Substitutions in a minibinder against STN1

The target is CST complex subunit STN1 from Mesangiospermae.

Target sequence: MAVHVKLLAADLLSLAVHYTSRPPSFTRKGKPVSRAEAVGVVVSRERKDKYLSFLVDDGSGCIPCILWLNHQSDRERDLGVAAEMAREEAAAVQLGKLVRVRGRITAYRGVVQITVGDVVVERDPNSEVLHWLDCVRLAKFCYDPPP

Starting binder sequence: MSNPERAMKLLKFLVKNLSKEIPEELVEKFEKFLEKIDESGFNLSPEDYAEGIEIFQALRRAILAARQ

The two are predicted to dock like this:
């Protein structure tokens, strides 16, 4: 299982994007990052046939998230279970819900976003506070070496 | 340890380690609020709870401003 960095939305949105690779890659202060975890309130959502787009507000900013609903990755597989799981996740992601999102860091039209691998509704509002504080702690003591 | 207790412990740790980046008056307000919590055992009135939210939001803003 790949490690997801815990960064605030403001920090995710300010990642350096490197278009020298396909797909683009991302760095924070020169270190590569590829997967992120965010916790915040859903403040915007738009459901389309193939995806759910939503914004997660963690108090530092709003990070765009995209959840693909038709998981026919590779035309050789029919993953009806994966598509049904994605639709159940999309149904749970409603305005005002506190959610935890984990997925790949991607860029769309020059804007950093999370391509959702999984999303859950957090029932304990203290999870938002804990995640926020963890993001600050990890950035200062783990991700960004001390001066 | 409950989630509110874990969050408070982590916040105490961060305020201590970031105190030079946070306005002194806000650190003092937070410390006084912590004394109130210790006395009440986390059994806060609605007014105290509202105060705690305001202090936390001010701390978040100060931390974000210091980082940007």

Nothing here was tested in an assay: every structure and every effect on binding is a model's prediction.

Round 1. F56L+Q68L is predicted to destabilize the complex greatly. In the starting binder, F56 lies in helix 3 against target V129, while Q68, at the chain's end, has no lasting contact with the target. The variant cannot be placed with confidence. Shrinking the aromatic ring is the likelier cause, but this pair alone cannot separate the substitutions.

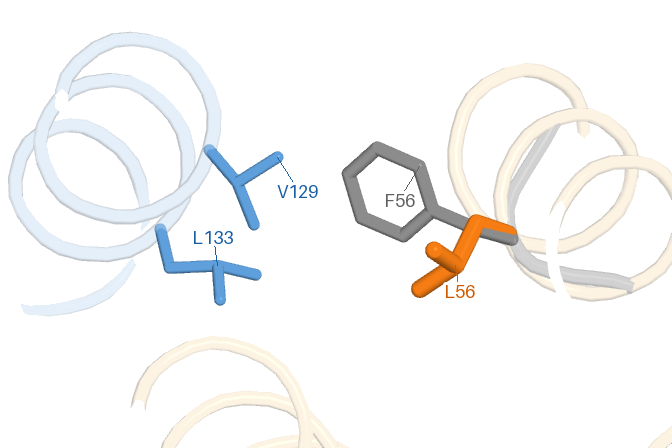
F56L near target V129 and L133, with the variant overlaid on the earlier pose, the old side chain gray, the new one orange and target residues blue. In every panel, a dashed line is a polar contact in that particular model; the text counts only contacts that most of the models share.

Round 2. F56N comes out far behind the starting design in the prediction, and no reliable binding pose emerges. Asparagine is small and polar, a poor partner for the methyl groups of target V129. The inference is that this site needs the broad nonpolar surface of phenylalanine.

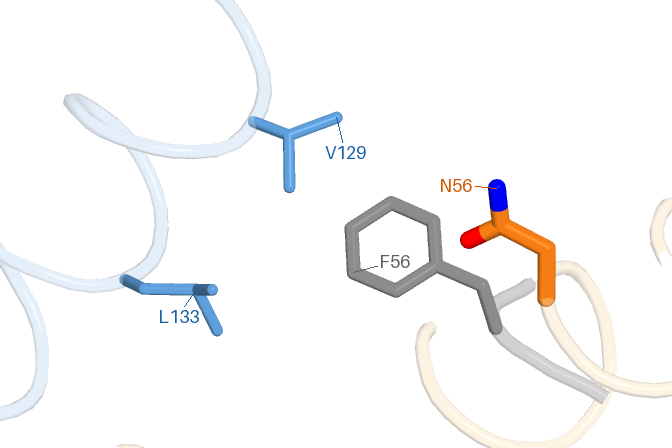
F56N near target V129 and L133, with the variant overlaid on the earlier pose.

Round 3. For R60L, the predicted effect is strongly negative. Binder R60, in helix 3, rests against target W132 and donates a hydrogen bond to the backbone of target D58. With leucine, the pose becomes uncertain. Leucine offers hydrophobic surface but has neither the reach nor the positive tip of arginine, and either could matter beside a tryptophan and an aspartate.

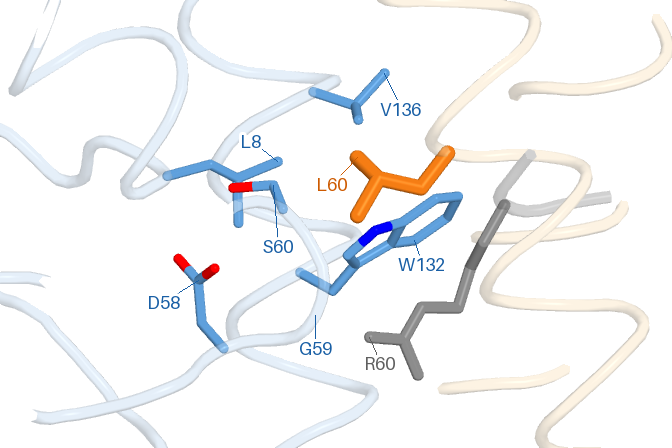
R60L with target L8, D58, G59, S60, W132 and V136.

Round 4. N17L is far inferior by the score. Binder N17, in helix 1, touches target F141, and the leucine variant has no dependable pose. Leucine might seem the natural neighbor for an aromatic ring, so that contact does not explain the result. A nonpolar partner is no guarantee that a more hydrophobic residue will help.

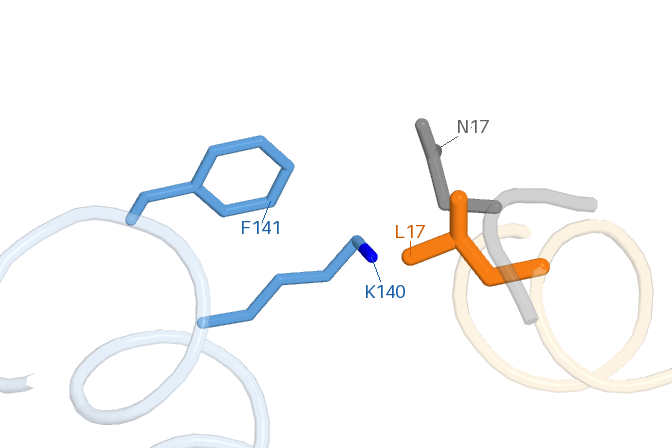
N17L with target K140 and F141.

Round 5. R60F is predicted to destabilize the complex severely. Phenylalanine could in principle stack on target W132, where the binder's arginine lies, but the model finds no convincing arrangement. Together with R60L, this suggests that hydrophobic bulk cannot stand in for a flexible, positively charged side chain here.

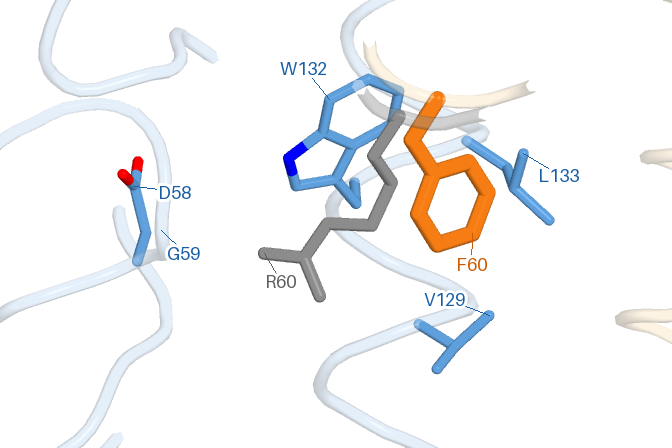
R60F with target D58, G59, V129, W132 and L133.

Round 6. L10R falls far behind in the prediction. Binder L10, in helix 1, fits against target L133, D134 and R137, and with arginine the binder's placement is unresolved. Although target D134 could offer a salt bridge, the new charge would also sit near target R137 and nonpolar L133. The site probably suits a neutral side chain that fits snugly among them.

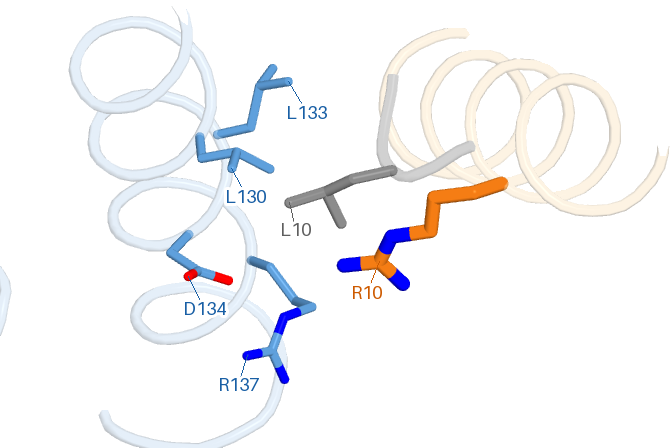
L10R near target L130, L133, D134 and R137, with the variant overlaid on the earlier pose.

Round 7. The predicted effect of L14R is negative and large. One helical turn beyond L10, binder L14 nestles against target L133, V136 and R137. No trustworthy pose remains after the substitution. Arginine would presumably bury a charge on a largely hydrophobic patch, next to a target residue of the same charge.

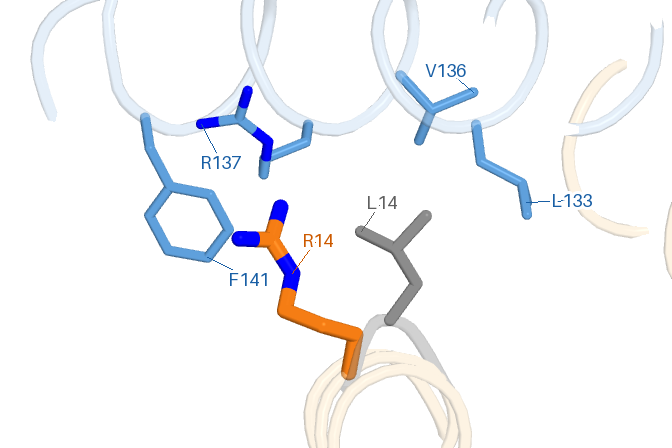
L14R near target L133, V136, R137 and F141, with the variant overlaid on the earlier pose.

Round 8. I37A is superior to the starting design by the score and is carried forward in the best design so far. Position 37 lies in binder helix 2, and neither isoleucine nor alanine makes a steady contact with the target, so the contacts do not explain the gain. Alanine is smaller and favors helices, and it may act indirectly on how the binder's helices settle together.

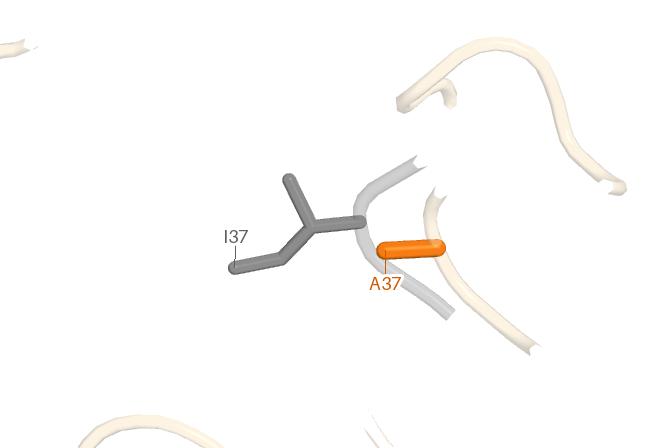
I37A, with no target residue close enough to be drawn.

Round 9. L11F+E21L comes out far behind the I37A design in the prediction. Both positions are in binder helix 1, where L11 touches target L133 and E21 makes no persistent contact with the target. The variant's pose is uncertain. Phenylalanine may crowd the interface, or losing the glutamate may disturb the binder, but neither substitution is tested alone.

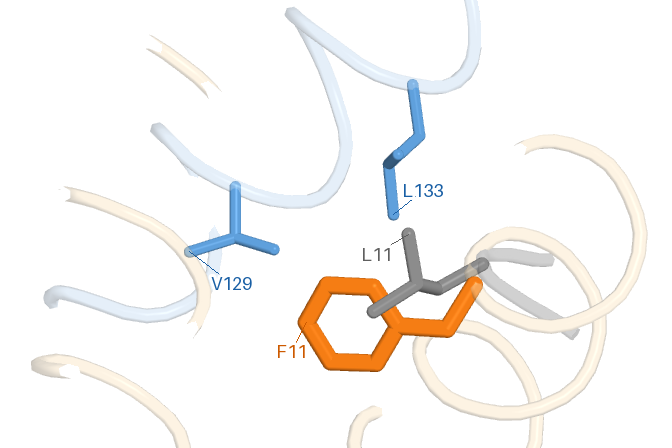
L11F with target V129 and L133.

Round 10. R67A is predicted to destabilize the complex by a wide margin. Near the end of helix 3, binder R67 forms a salt bridge with target D11, while also lying close to the like charge of target R28. Alanine can make neither interaction, and the model no longer docks the binder reliably. The salt bridge appears to be worth more than any repulsion costs.

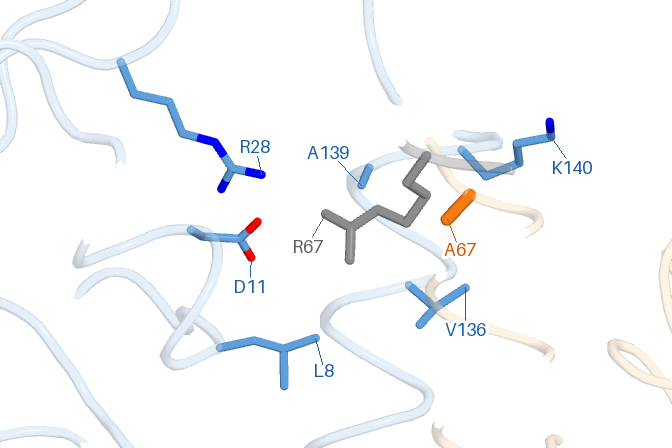
R67A with target L8, D11, R28, V136, A139 and K140.

Round 11. L14R+I63H is much inferior to the best design so far by the score, and it yields no credible pose. Besides replacing binder L14 on the hydrophobic patch, it puts a polar ring in place of binder I63, which meets target W132 and V136 from helix 3. Since L14R alone already has a large predicted cost, the pair says little about histidine at position 63.

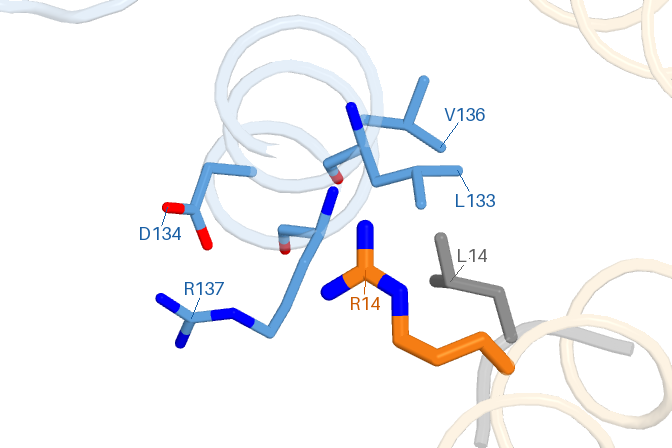
L14R near target L133, D134, V136 and R137, with the variant overlaid on the earlier pose.

Round 12. F56L, now without Q68L, has a strongly negative predicted effect. The binder's ring against target V129 is gone, and the pose is again indeterminate. This substitution could therefore account for round 1 by itself. Leucine is still nonpolar, so the size or flat shape of phenylalanine seems to matter as well.

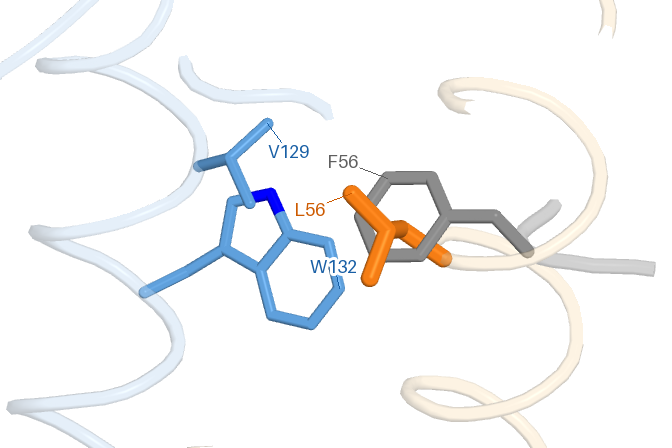
F56L with target V129 and W132.

Round 13. L10V+R67F is predicted to destabilize the complex substantially, leaving no well-defined pose. Valine shortens the binder side chain that reaches target L133, D134 and R137, and phenylalanine cannot form the salt bridge to target D11. Losing that bridge would fit the R67A result, but the share of each substitution is unknown.

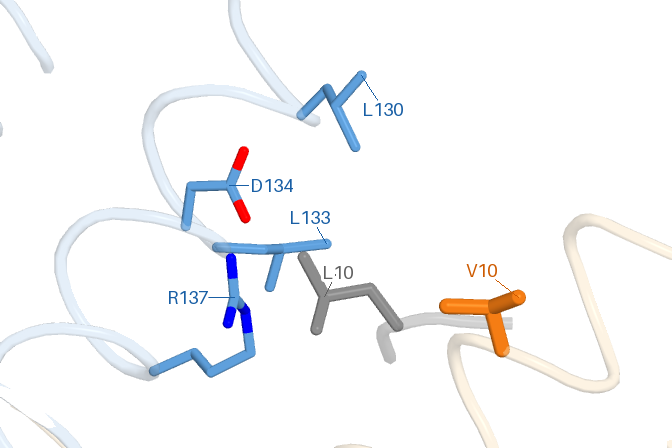
L10V near target L130, L133, D134 and R137, with the variant overlaid on the earlier pose.

Round 14. L18F+R60K comes out ahead in the prediction, and both substitutions join I37A in the best design so far. In binder helix 1, L18 touches target K140, whereas the larger F18 also reaches target V136. Binder K60 lies against target W132, as R60 does just before this round, when its hydrogen bond to target D58 is already absent. Elsewhere, binder F13 loses contact with target R137. The ring plausibly covers more nonpolar surface while lysine preserves a long, positive side chain, but neither can be credited separately.

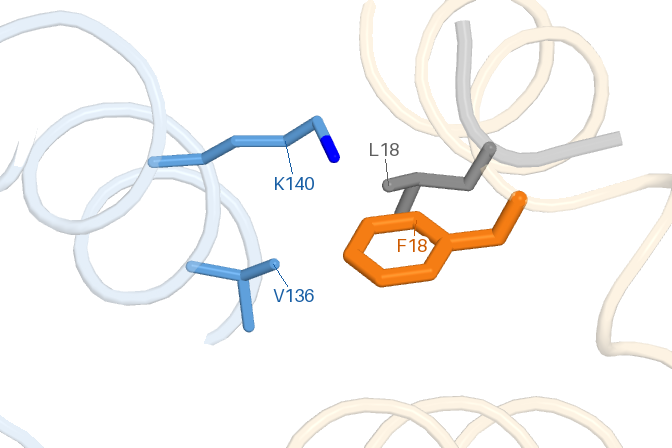
L18F with target V136 and K140.

Round 15. R6T is far inferior by the score. Binder R6, early in helix 1, lies against target L130, probably using the nonpolar stem of its side chain. With threonine, the model cannot settle on a pose. This short, β-branched residue may fail to reach the leucine, and it is also less favorable in a helix.

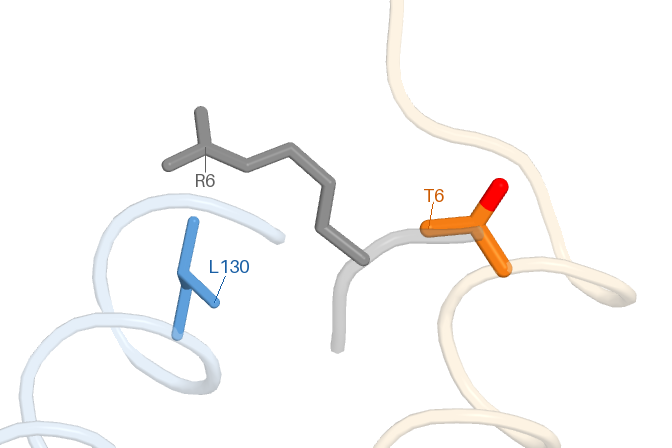
R6T near target L130, with the variant overlaid on the earlier pose.

Round 16. The predicted effect of P4A is positive, and it is added to the best design so far. At the start of binder helix 1, P4 sits against target N126, which A4 only grazes. Meanwhile binder N3 gains a hydrogen bond to target S127, and binder I63 loses contact with target W132. Removing the rigid proline may let the helix tip adjust, trading a little packing for a polar interaction.

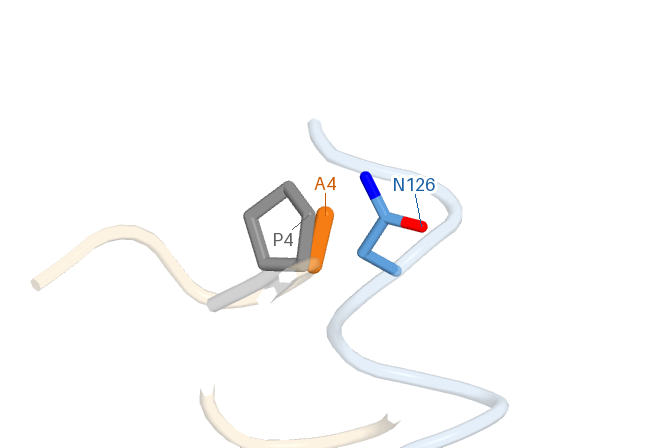
P4A with target N126.

Round 17. K60V lands far behind the best design so far in the prediction. Valine still touches target W132, as lysine does, but the surrounding contacts shift. Binder L64 gains target L8 and V136, while binder N3 no longer packs against target N126 and binder A7 loses target V129 and L130. The short side chain may draw helix 3 inward at the expense of helix 1. As with leucine and phenylalanine, a nonpolar residue seems insufficient at position 60.

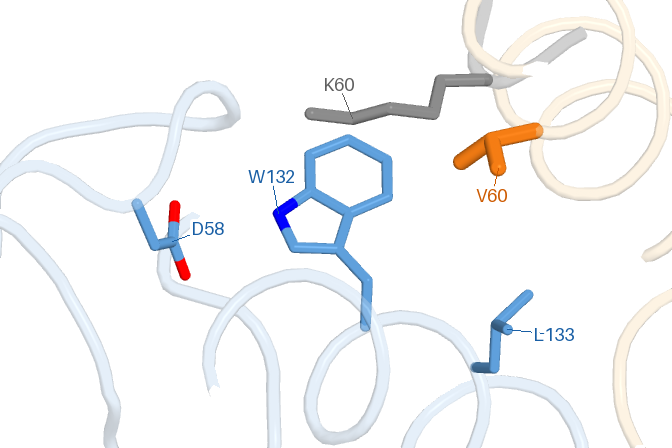
K60V with target D58, W132 and L133.

Round 18. F56K is predicted to destabilize the complex markedly. Binder F56 rests on target V129, whereas K56 only brushes target P125 and N126. Binder A7 also loses target V129, while binder N3 gains target L130 and binder K60 forms a salt bridge with target E128. These additions apparently cannot make up for uncovering the valine, in line with the other replacements of F56.

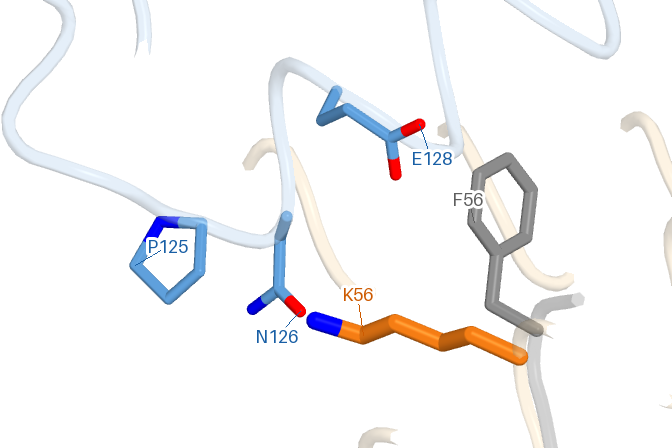
F56K with target P125, N126 and E128, with the old binder overlaid on the new pose.

The best design overall carries P4A+L18F+I37A+R60K. It is far superior to the starting design by the score, and its interface is predicted with confidence.

Final binder sequence: MSNAERAMKLLKFLVKNFSKEIPEELVEKFEKFLEKADESGFNLSPEDYAEGIEIFQALKRAILAARQ

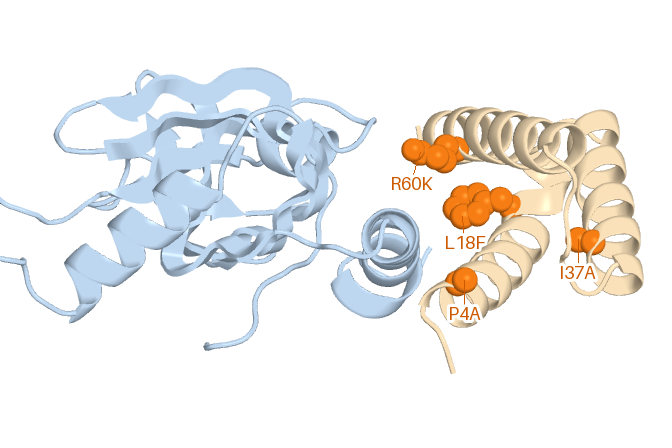
The whole final complex, with the target pale blue, the binder pale orange and the side chains that differ from the start as orange spheres.

The predictions favor a binder that lays helices 1 and 3 along the target's helical surface from N126 to F141. The center is largely nonpolar: binder L10, L11 and L14 gather around target L133, binder L14, F18 and I63 cover target V136, and binder A7 and F56 meet target V129. Position 56 prefers phenylalanine to leucine, asparagine or lysine, and arginine is to be avoided at positions 10 and 14. Phenylalanine at position 18 is supported only in combination with R60K.

Around that center, the predictions favor long, positive side chains: binder R6 against target L130, lysine or arginine at position 60 beside target W132, and binder R67 paired with target D11. Binder N3 hydrogen-bonds to target D124 and S127, and binder N17 lies against target F141. Alanine is preferred to the starting residues at position 4 and, away from the interface, at position 37. Shortening R6 to threonine is disfavored, as is every nonpolar replacement tried at positions 17, 60 and 67.